Side-chain replacements in a minibinder against Pyrococcus furiosus PF1734

The starting design was a helical minibinder of 93 residues that rested its second and third helices, the following loop and the start of its fourth helix against PF1734, an uncharacterized HTH-type transcriptional regulator from Pyrococcus furiosus. All structures and binding effects described here were computed, not measured.

Target sequence: MEIDDLDRKILSLLIEDSRLSYREIAKKLNVAVGTIYNRIKKLEDMGVIQGFTVKLNYEKLGYELTAIIGIKAQGKKIREIERIIARDKHVTCVYDVTGEYDIIVIAKFRSREDMNRFVKSVLSVDGVEKTNTHVALEIVKEDFRLEP

Starting binder sequence: RLAELVAELRRAVDRRDEKRIFRTTRRIVRLMHRRAEEDPSLVGDVEQLIALLTEVFKLLDGPDLGDDEVFYRALYRAVEFLEELAERVDARQ

Folding the sequences together gives this model.
Amino acid sequence: MEIDDLDRKILSLLIEDSRLSYREIAKKLNVAVGTIYNRIKKLEDMGVIQGFTVKLNYEKLGYELTAIIGIKAQGKKIREIERIIARDKHVTCVYDVTGEYDIIVIAKFRSREDMNRFVKSVLSVDGVEKTNTHVALEIVKEDFRLEP
Amino acid sequence: RLAELVAELRRAVDRRDEKRIFRTTRRIVRLMHRRAEEDPSLVGDVEQLIALLTEVFKLLDGPDLGDDEVFYRALYRAVEFLEELAERVDARQ
Repeated sequence: MEIDDLDRKILSLLIEDSRLSYREIAKKLNVAVGTIYNRIKKLEDMGVIQGFTVKLNYEKLGYELTAIIGIKAQGKKIREIERIIARDKHVTCVYDVTGEYDIIVIAKFRSREDMNRFVKSVLSVDGVEKTNTHVALEIVKEDFRLEP
Repeated sequence: RLAELVAELRRAVDRRDEKRIFRTTRRIVRLMHRRAEEDPSLVGDVEQLIALLTEVFKLLDGPDLGDDEVFYRALYRAVEFLEELAERVDARQ
């Protein structure tokens, strides 16, 4: 995988505003529009650009609770448990981790009842031994953008 | 202002408006952390507030958390602490 300086500049513009047209990107970078088209297609074909979406403020959409949930599970069941959890509509992240817990989940809920139902459902999955839920008192930063 | 946020929290707790409870609690925590950065004498008060909120939020982790009385009793303890704190903080100017 070879990403050069122009590719990185294109990615930097897109992560700040992906509604920019190829013409606008070409103008900002002082290159031909065809060059921008070819580079974006390359980045998509390589899997560096996985798609385009919108960033939402979930708190304003009613998601008042954010939880970081540790799950301790039987070793041979971990993969099955992760697959089940990853399909849940409240779950934004599932990590297979080192340390005291086997799985770390980040999830968002609109109500205390929704969170309780989720935790109960996790505890009912075969092989789950315990959970430990941390409710965020404040979300100081939630941003997956890094310098390309 | 702390007193205004605490009054808002008390009203939300009285009405069991949980969306407002969580939202107002977050605003209070942010304000108190900021105040303690500027006035270290508040660090102990912030630690006590966080401990009370930790007890409240641990009740959200129970598989049988249908016992609203236990949840709201813990929440009222936090509100009462905040009301006393707001009087001390606002009196200092």

On binder helix 2, Phe22 lay against target Glu64 and Leu65, and Arg26 formed salt bridges with target Glu59 and Glu64. Helix 3 set Ile50, Phe57 and Leu60 along a hydrophobic patch made of target Met115, Val135 and Leu137. In the binder's loop, Asp61 hydrogen-bonded to target Thr133, while binder Glu18, Asp68 and Phe71 gathered around target Arg112. Each candidate was made from the best design so far, called the template.

For the candidate carrying F22Y, K58N, P63A and A78T, predicted association with the target was on par with that of the starting design, which remained the template. Binder Tyr22 kept the contact with target Leu65 but not with Glu64. Ala63 leaned on target Leu123, whereas the proline's backbone had bonded to target Lys120. Binder Arg26 lost its salt bridge to target Glu59 and Asp61 gained a hydrogen bond to target Thr131, so gains and losses may have cancelled.

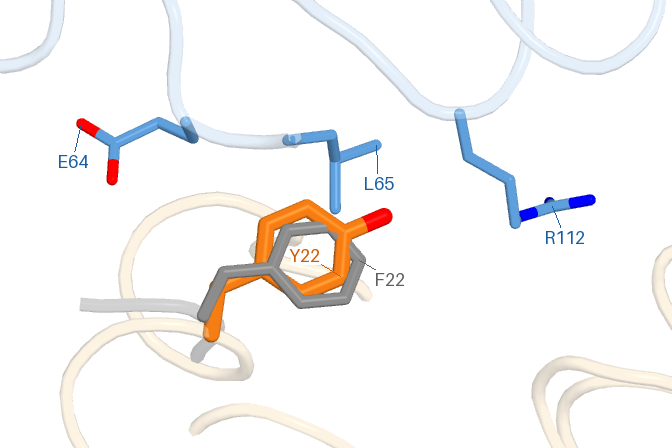
F22Y beside target Glu64, Leu65 and Arg112, with the old side chain in gray, the new one in orange and target residues in blue. Throughout, dashed lines are the polar contacts of just the one model drawn; the text goes by what most predictions agree on, which may be fewer bonds.

The candidate with L59E and D67N was assessed next, and its modelled binding was stronger than the template's. Binder Glu59 brushed target Arg112 and Asn116, where leucine had made no lasting contact, and position 67 stayed off the target. Binder Phe57 moved from target Leu137 to Met115, and Leu53 took up the contact with Leu137. An acid near the arginine or this repacking may have helped, but neither replacement was tested alone. Both were carried forward.

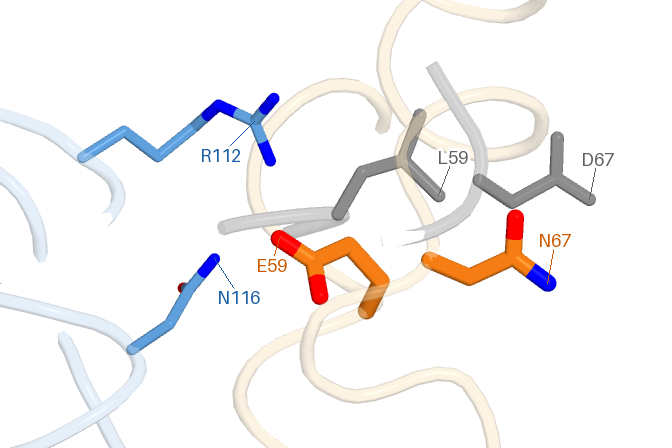
L59E and D67N, shown with target Arg112 and Asn116.

With R35A, E55D, L60I and A74P, the candidate was predicted to bind slightly more strongly than the template, and it took that role. Only position 60 touched the target. Isoleucine kept leucine's contacts with target Met115 and Thr133 and added Val119, while neighbouring binder Asp61 gained hydrogen bonds to target Thr131 and Thr133. The beta-branched side chain may have fitted this surface better, although the small gain belonged to all four replacements together.

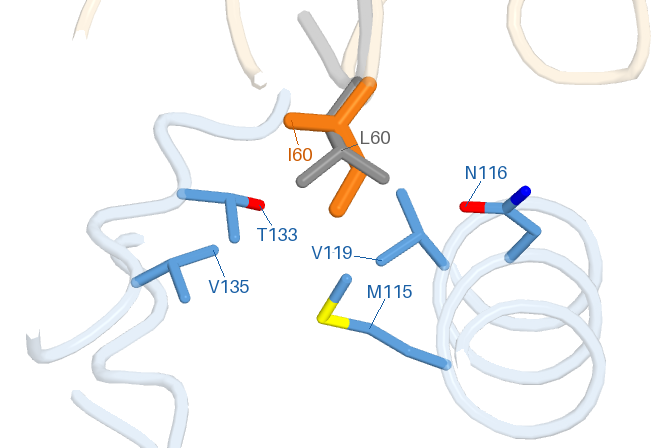
L60I among target Met115, Asn116, Val119, Thr133 and Val135.

L65G in the binder was expected to raise affinity for the target. The leucine had rested on target Asn116 and hydrogen-bonded to it through the backbone, and glycine kept only the hydrogen bond. Since no contact was gained, a plausible explanation was that glycine, with its wider range of backbone angles, let the loop settle with less strain. This candidate became the template.

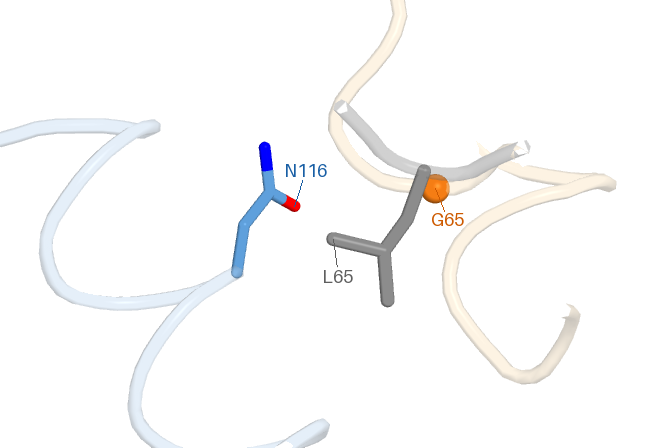
L65G next to target Asn116.

Once G62D was made, the binder was predicted to grip the target about as tightly as the template did, and the replacement was not kept. Aspartate, like glycine, only grazed target Lys120, and no salt bridge formed despite the opposite charges. Binder Pro63 gained contact with target Leu123, while Gly65 lost its backbone bond to target Asn116.

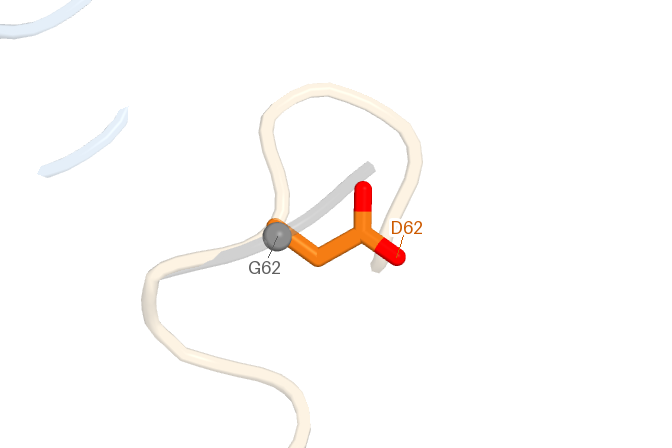
G62D, with no target residue near enough to be drawn.

For the candidate carrying E4A, D55N, E59D and R77V, computed association was level with that of the template, which stayed in place. None of these binder positions held a lasting contact with the target before or after, which probably explained the tolerance. The backbone of binder Gly65 switched partners from target Asn116 to Lys120, suggesting that the bond to Asn116 was not essential in itself.

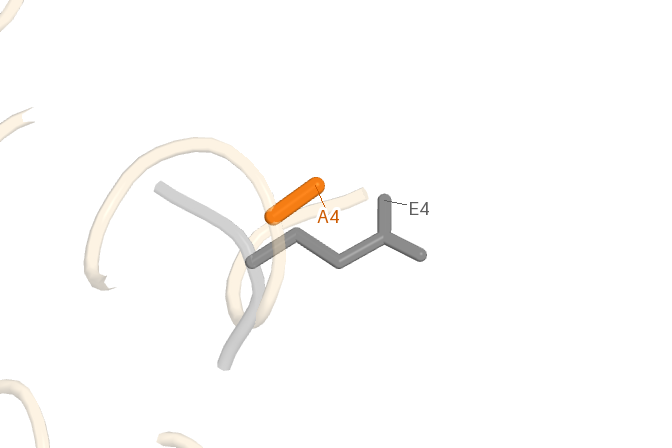
E4A, with no target residue within drawing range.

The candidate combining V6A, F22Y, V29I and G65L showed weaker predicted binding than the template and was dropped. Binder Tyr22 again lacked the contact with target Glu64. The restored leucine touched target Asn116, Val119 and Lys120, yet binder Arg26 and Arg30 lost their respective salt bridges to target Glu59 and Glu138. Positions 6 and 29 had little or no contact. Undoing the favorable L65G was a likely contributor, though the other replacements could have shared the cost.

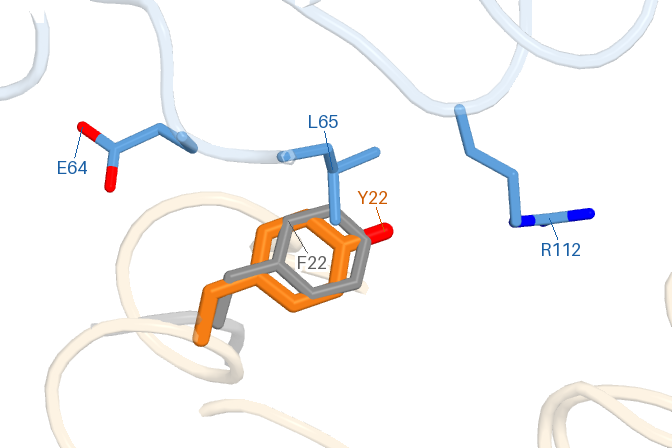
F22Y, shown with target Glu64, Leu65 and Arg112.

Evaluated with F57V and Y72E, the binder was predicted to bind far more weakly than the template. Binder Phe57 had spanned target Met115 and Val135, whereas the smaller valine touched Thr133 and Val135 and no longer reached the methionine. Glu72 lost the tyrosine's faint contact with target Arg112, and binder Lys19 and Phe22 came away from target Glu64. Removing a large ring from the hydrophobic patch seemed the likelier cause, but the replacements were not separated. Neither was kept.

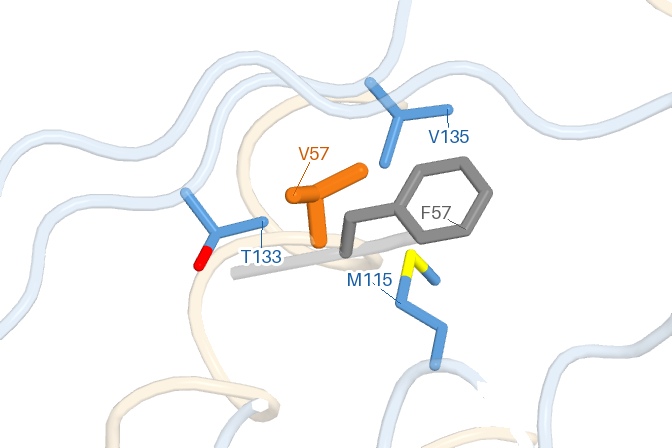
F57V against target Met115, Thr133 and Val135.

Together, K19H, G62Q, G65T and Y72W were expected to lower affinity, so the template stood. Binder Lys19 had lain along target Glu64, but histidine only skimmed it and nearby Gly62 and Arg110. In the binder's loop, Gln62 gained a backbone bond to target Lys120 and Thr65 lost the one to target Asn116. Trp72 stayed as marginal as the tyrosine. Less positive charge beside Glu64 or a stiffer loop could each have mattered.

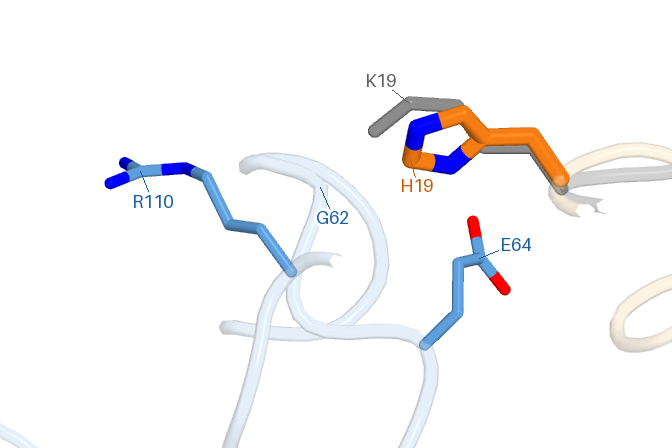
K19H near target Gly62, Glu64 and Arg110.

Once L9Y, G65S, R77P and E80A were made, the modelled grip on the target was looser than the template's, and the candidate was set aside. The backbone of binder Ser65 bonded to target Lys120 instead of Asn116, and binder Arg23 lost its salt bridge to target Glu64. Both changes had also occurred without penalty in the candidate containing E4A, so the contacts explained little. The other replaced positions lay off the interface, but proline may have disturbed helix 4, and the loop may have missed its glycine.

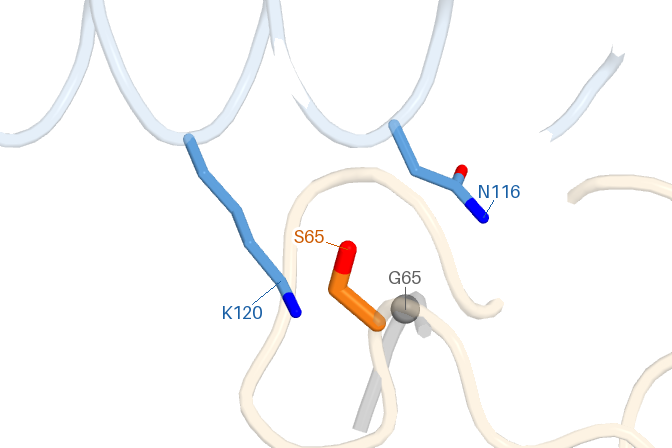
G65S with target Asn116 and Lys120.

For the binder carrying K19Y and L53F, association was predicted to be less favorable than for the template, and neither replacement was adopted. Tyr19 still lay against target Glu64 and Phe53 against target Leu137, so the rings found no new partners. Binder Arg23 again lost its salt bridge to Glu64. As with histidine, removing the lysine's charge beside an acidic residue may have hurt, though crowding at position 53 was also possible.

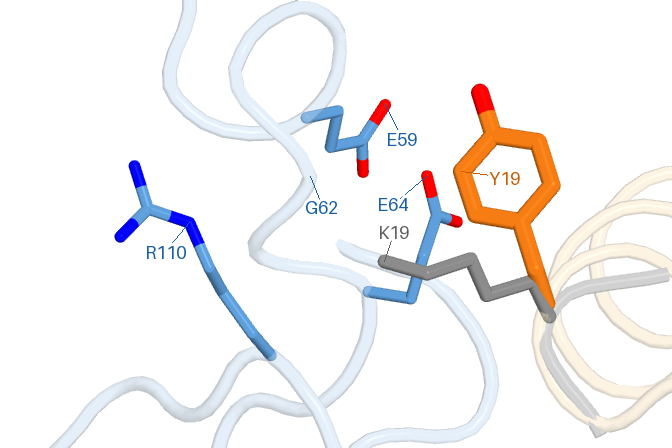
K19Y beside target Glu59, Gly62, Glu64 and Arg110.

The candidate with I60W, D61S, P63W and Y72W was assessed, and its computed binding was far weaker than the template's. The binder shifted on the target. Trp60 reached target Leu65, Arg112 and Val135 while giving up Val119 and Thr133, and Ser61 lacked aspartate's hydrogen bonds to target Thr131 and Thr133. The backbone at binder position 63 traded target Lys120 for Arg112 and Asn116. Added bulk and the loss of a polar anchor probably combined to unseat the loop. The template was retained.

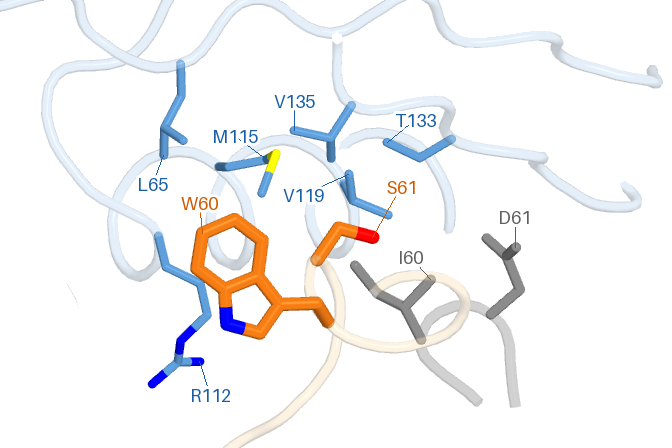
D61S and I60W with target Leu65, Arg112, Met115, Val119, Thr133 and Val135, the old binder overlaid on the new pose.

With E18Y, D61N, G66W and F71Q, the candidate was predicted to bind far more weakly than the template and was discarded. It could not be placed reliably on the target, so its contacts were unknown. In the template, binder Glu18 had formed a salt bridge with target Arg112, Phe71 had rested against the same arginine, and Asp61 had bonded to target Thr131 and Thr133. Disturbing both sites at once may have left too little to position the binder.

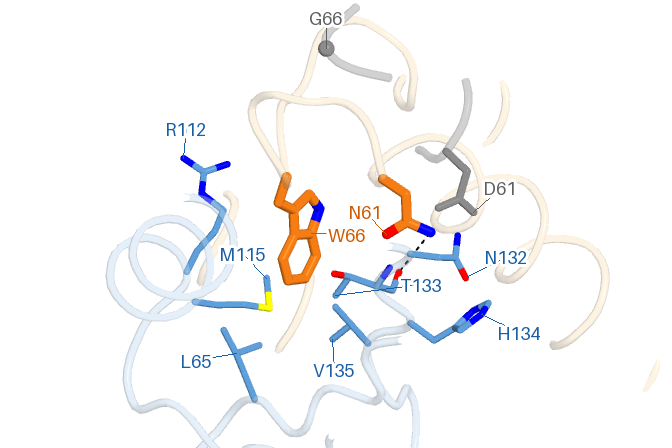
D61N and G66W with target residues including Arg112, Met115, Asn132 and Thr133, the old binder overlaid on the new pose.

R23Y, L53I, G62E and F71Q in the binder were expected to lower affinity sharply, leaving the template unchanged. Again no trustworthy bound arrangement emerged. Binder Arg23 had paired with target Glu64, Leu53 had covered target Leu137, and Gly62 had scarcely met target Lys120. Both candidates that could not be placed carried F71Q, which hinted that a ring against target Arg112 mattered, although that replacement was never isolated.

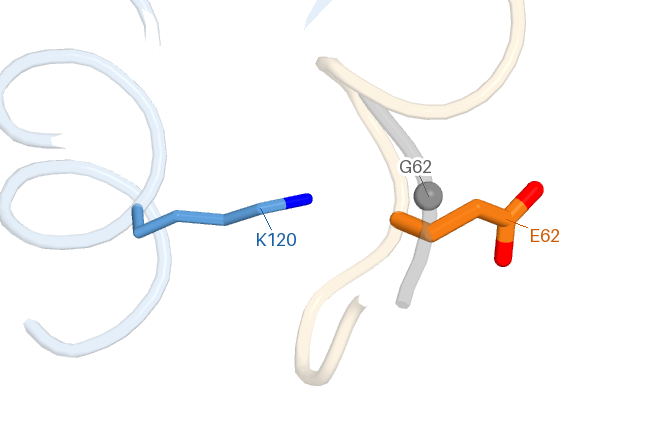
G62E near target Lys120.

The best design overall was the template that arose from L65G. It carried R35A, E55D, L59E, L60I, L65G, D67N and A74P, and its predicted binding was far better than that of the start, with moderate confidence in the modelled interface.

Final binder sequence: RLAELVAELRRAVDRRDEKRIFRTTRRIVRLMHRAAEEDPSLVGDVEQLIALLTDVFKEIDGPDGGNDEVFYRPLYRAVEFLEELAERVDARQ

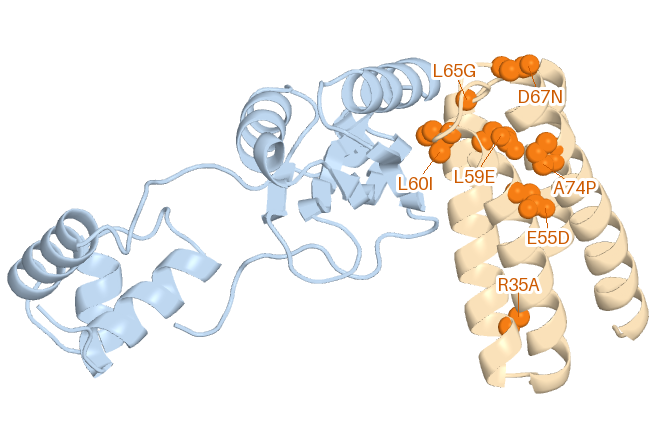
The whole final complex, with the target in pale blue, the binder in pale orange and side chains that differ from the start as orange spheres.

The predictions favored a binder that covered target Met115, Val119, Val135 and Leu137 with hydrophobic side chains: aliphatic Ile50, Leu53 and Ile60, and the large ring of Phe57. Facing target Glu59, Glu64 and Glu138, they favored basic residues at binder positions 19, 23, 26 and 30, with Phe22 against target Glu64 and Leu65. Target Arg112 was best met by the acids Glu18 and Asp68 and the ring of Phe71. In the binder's loop, they favored Asp61 for hydrogen bonds to target Thr131 and Thr133, and glycine at position 65, the only improvement traced to a single replacement.

The changes to avoid, mostly inferred from combined replacements, were shrinking binder Phe57, crowding positions 60 and 63 with tryptophan, giving up Asp61 or Phe71, trading the charges of helix 2 for aromatic rings, and putting a side chain back at position 65.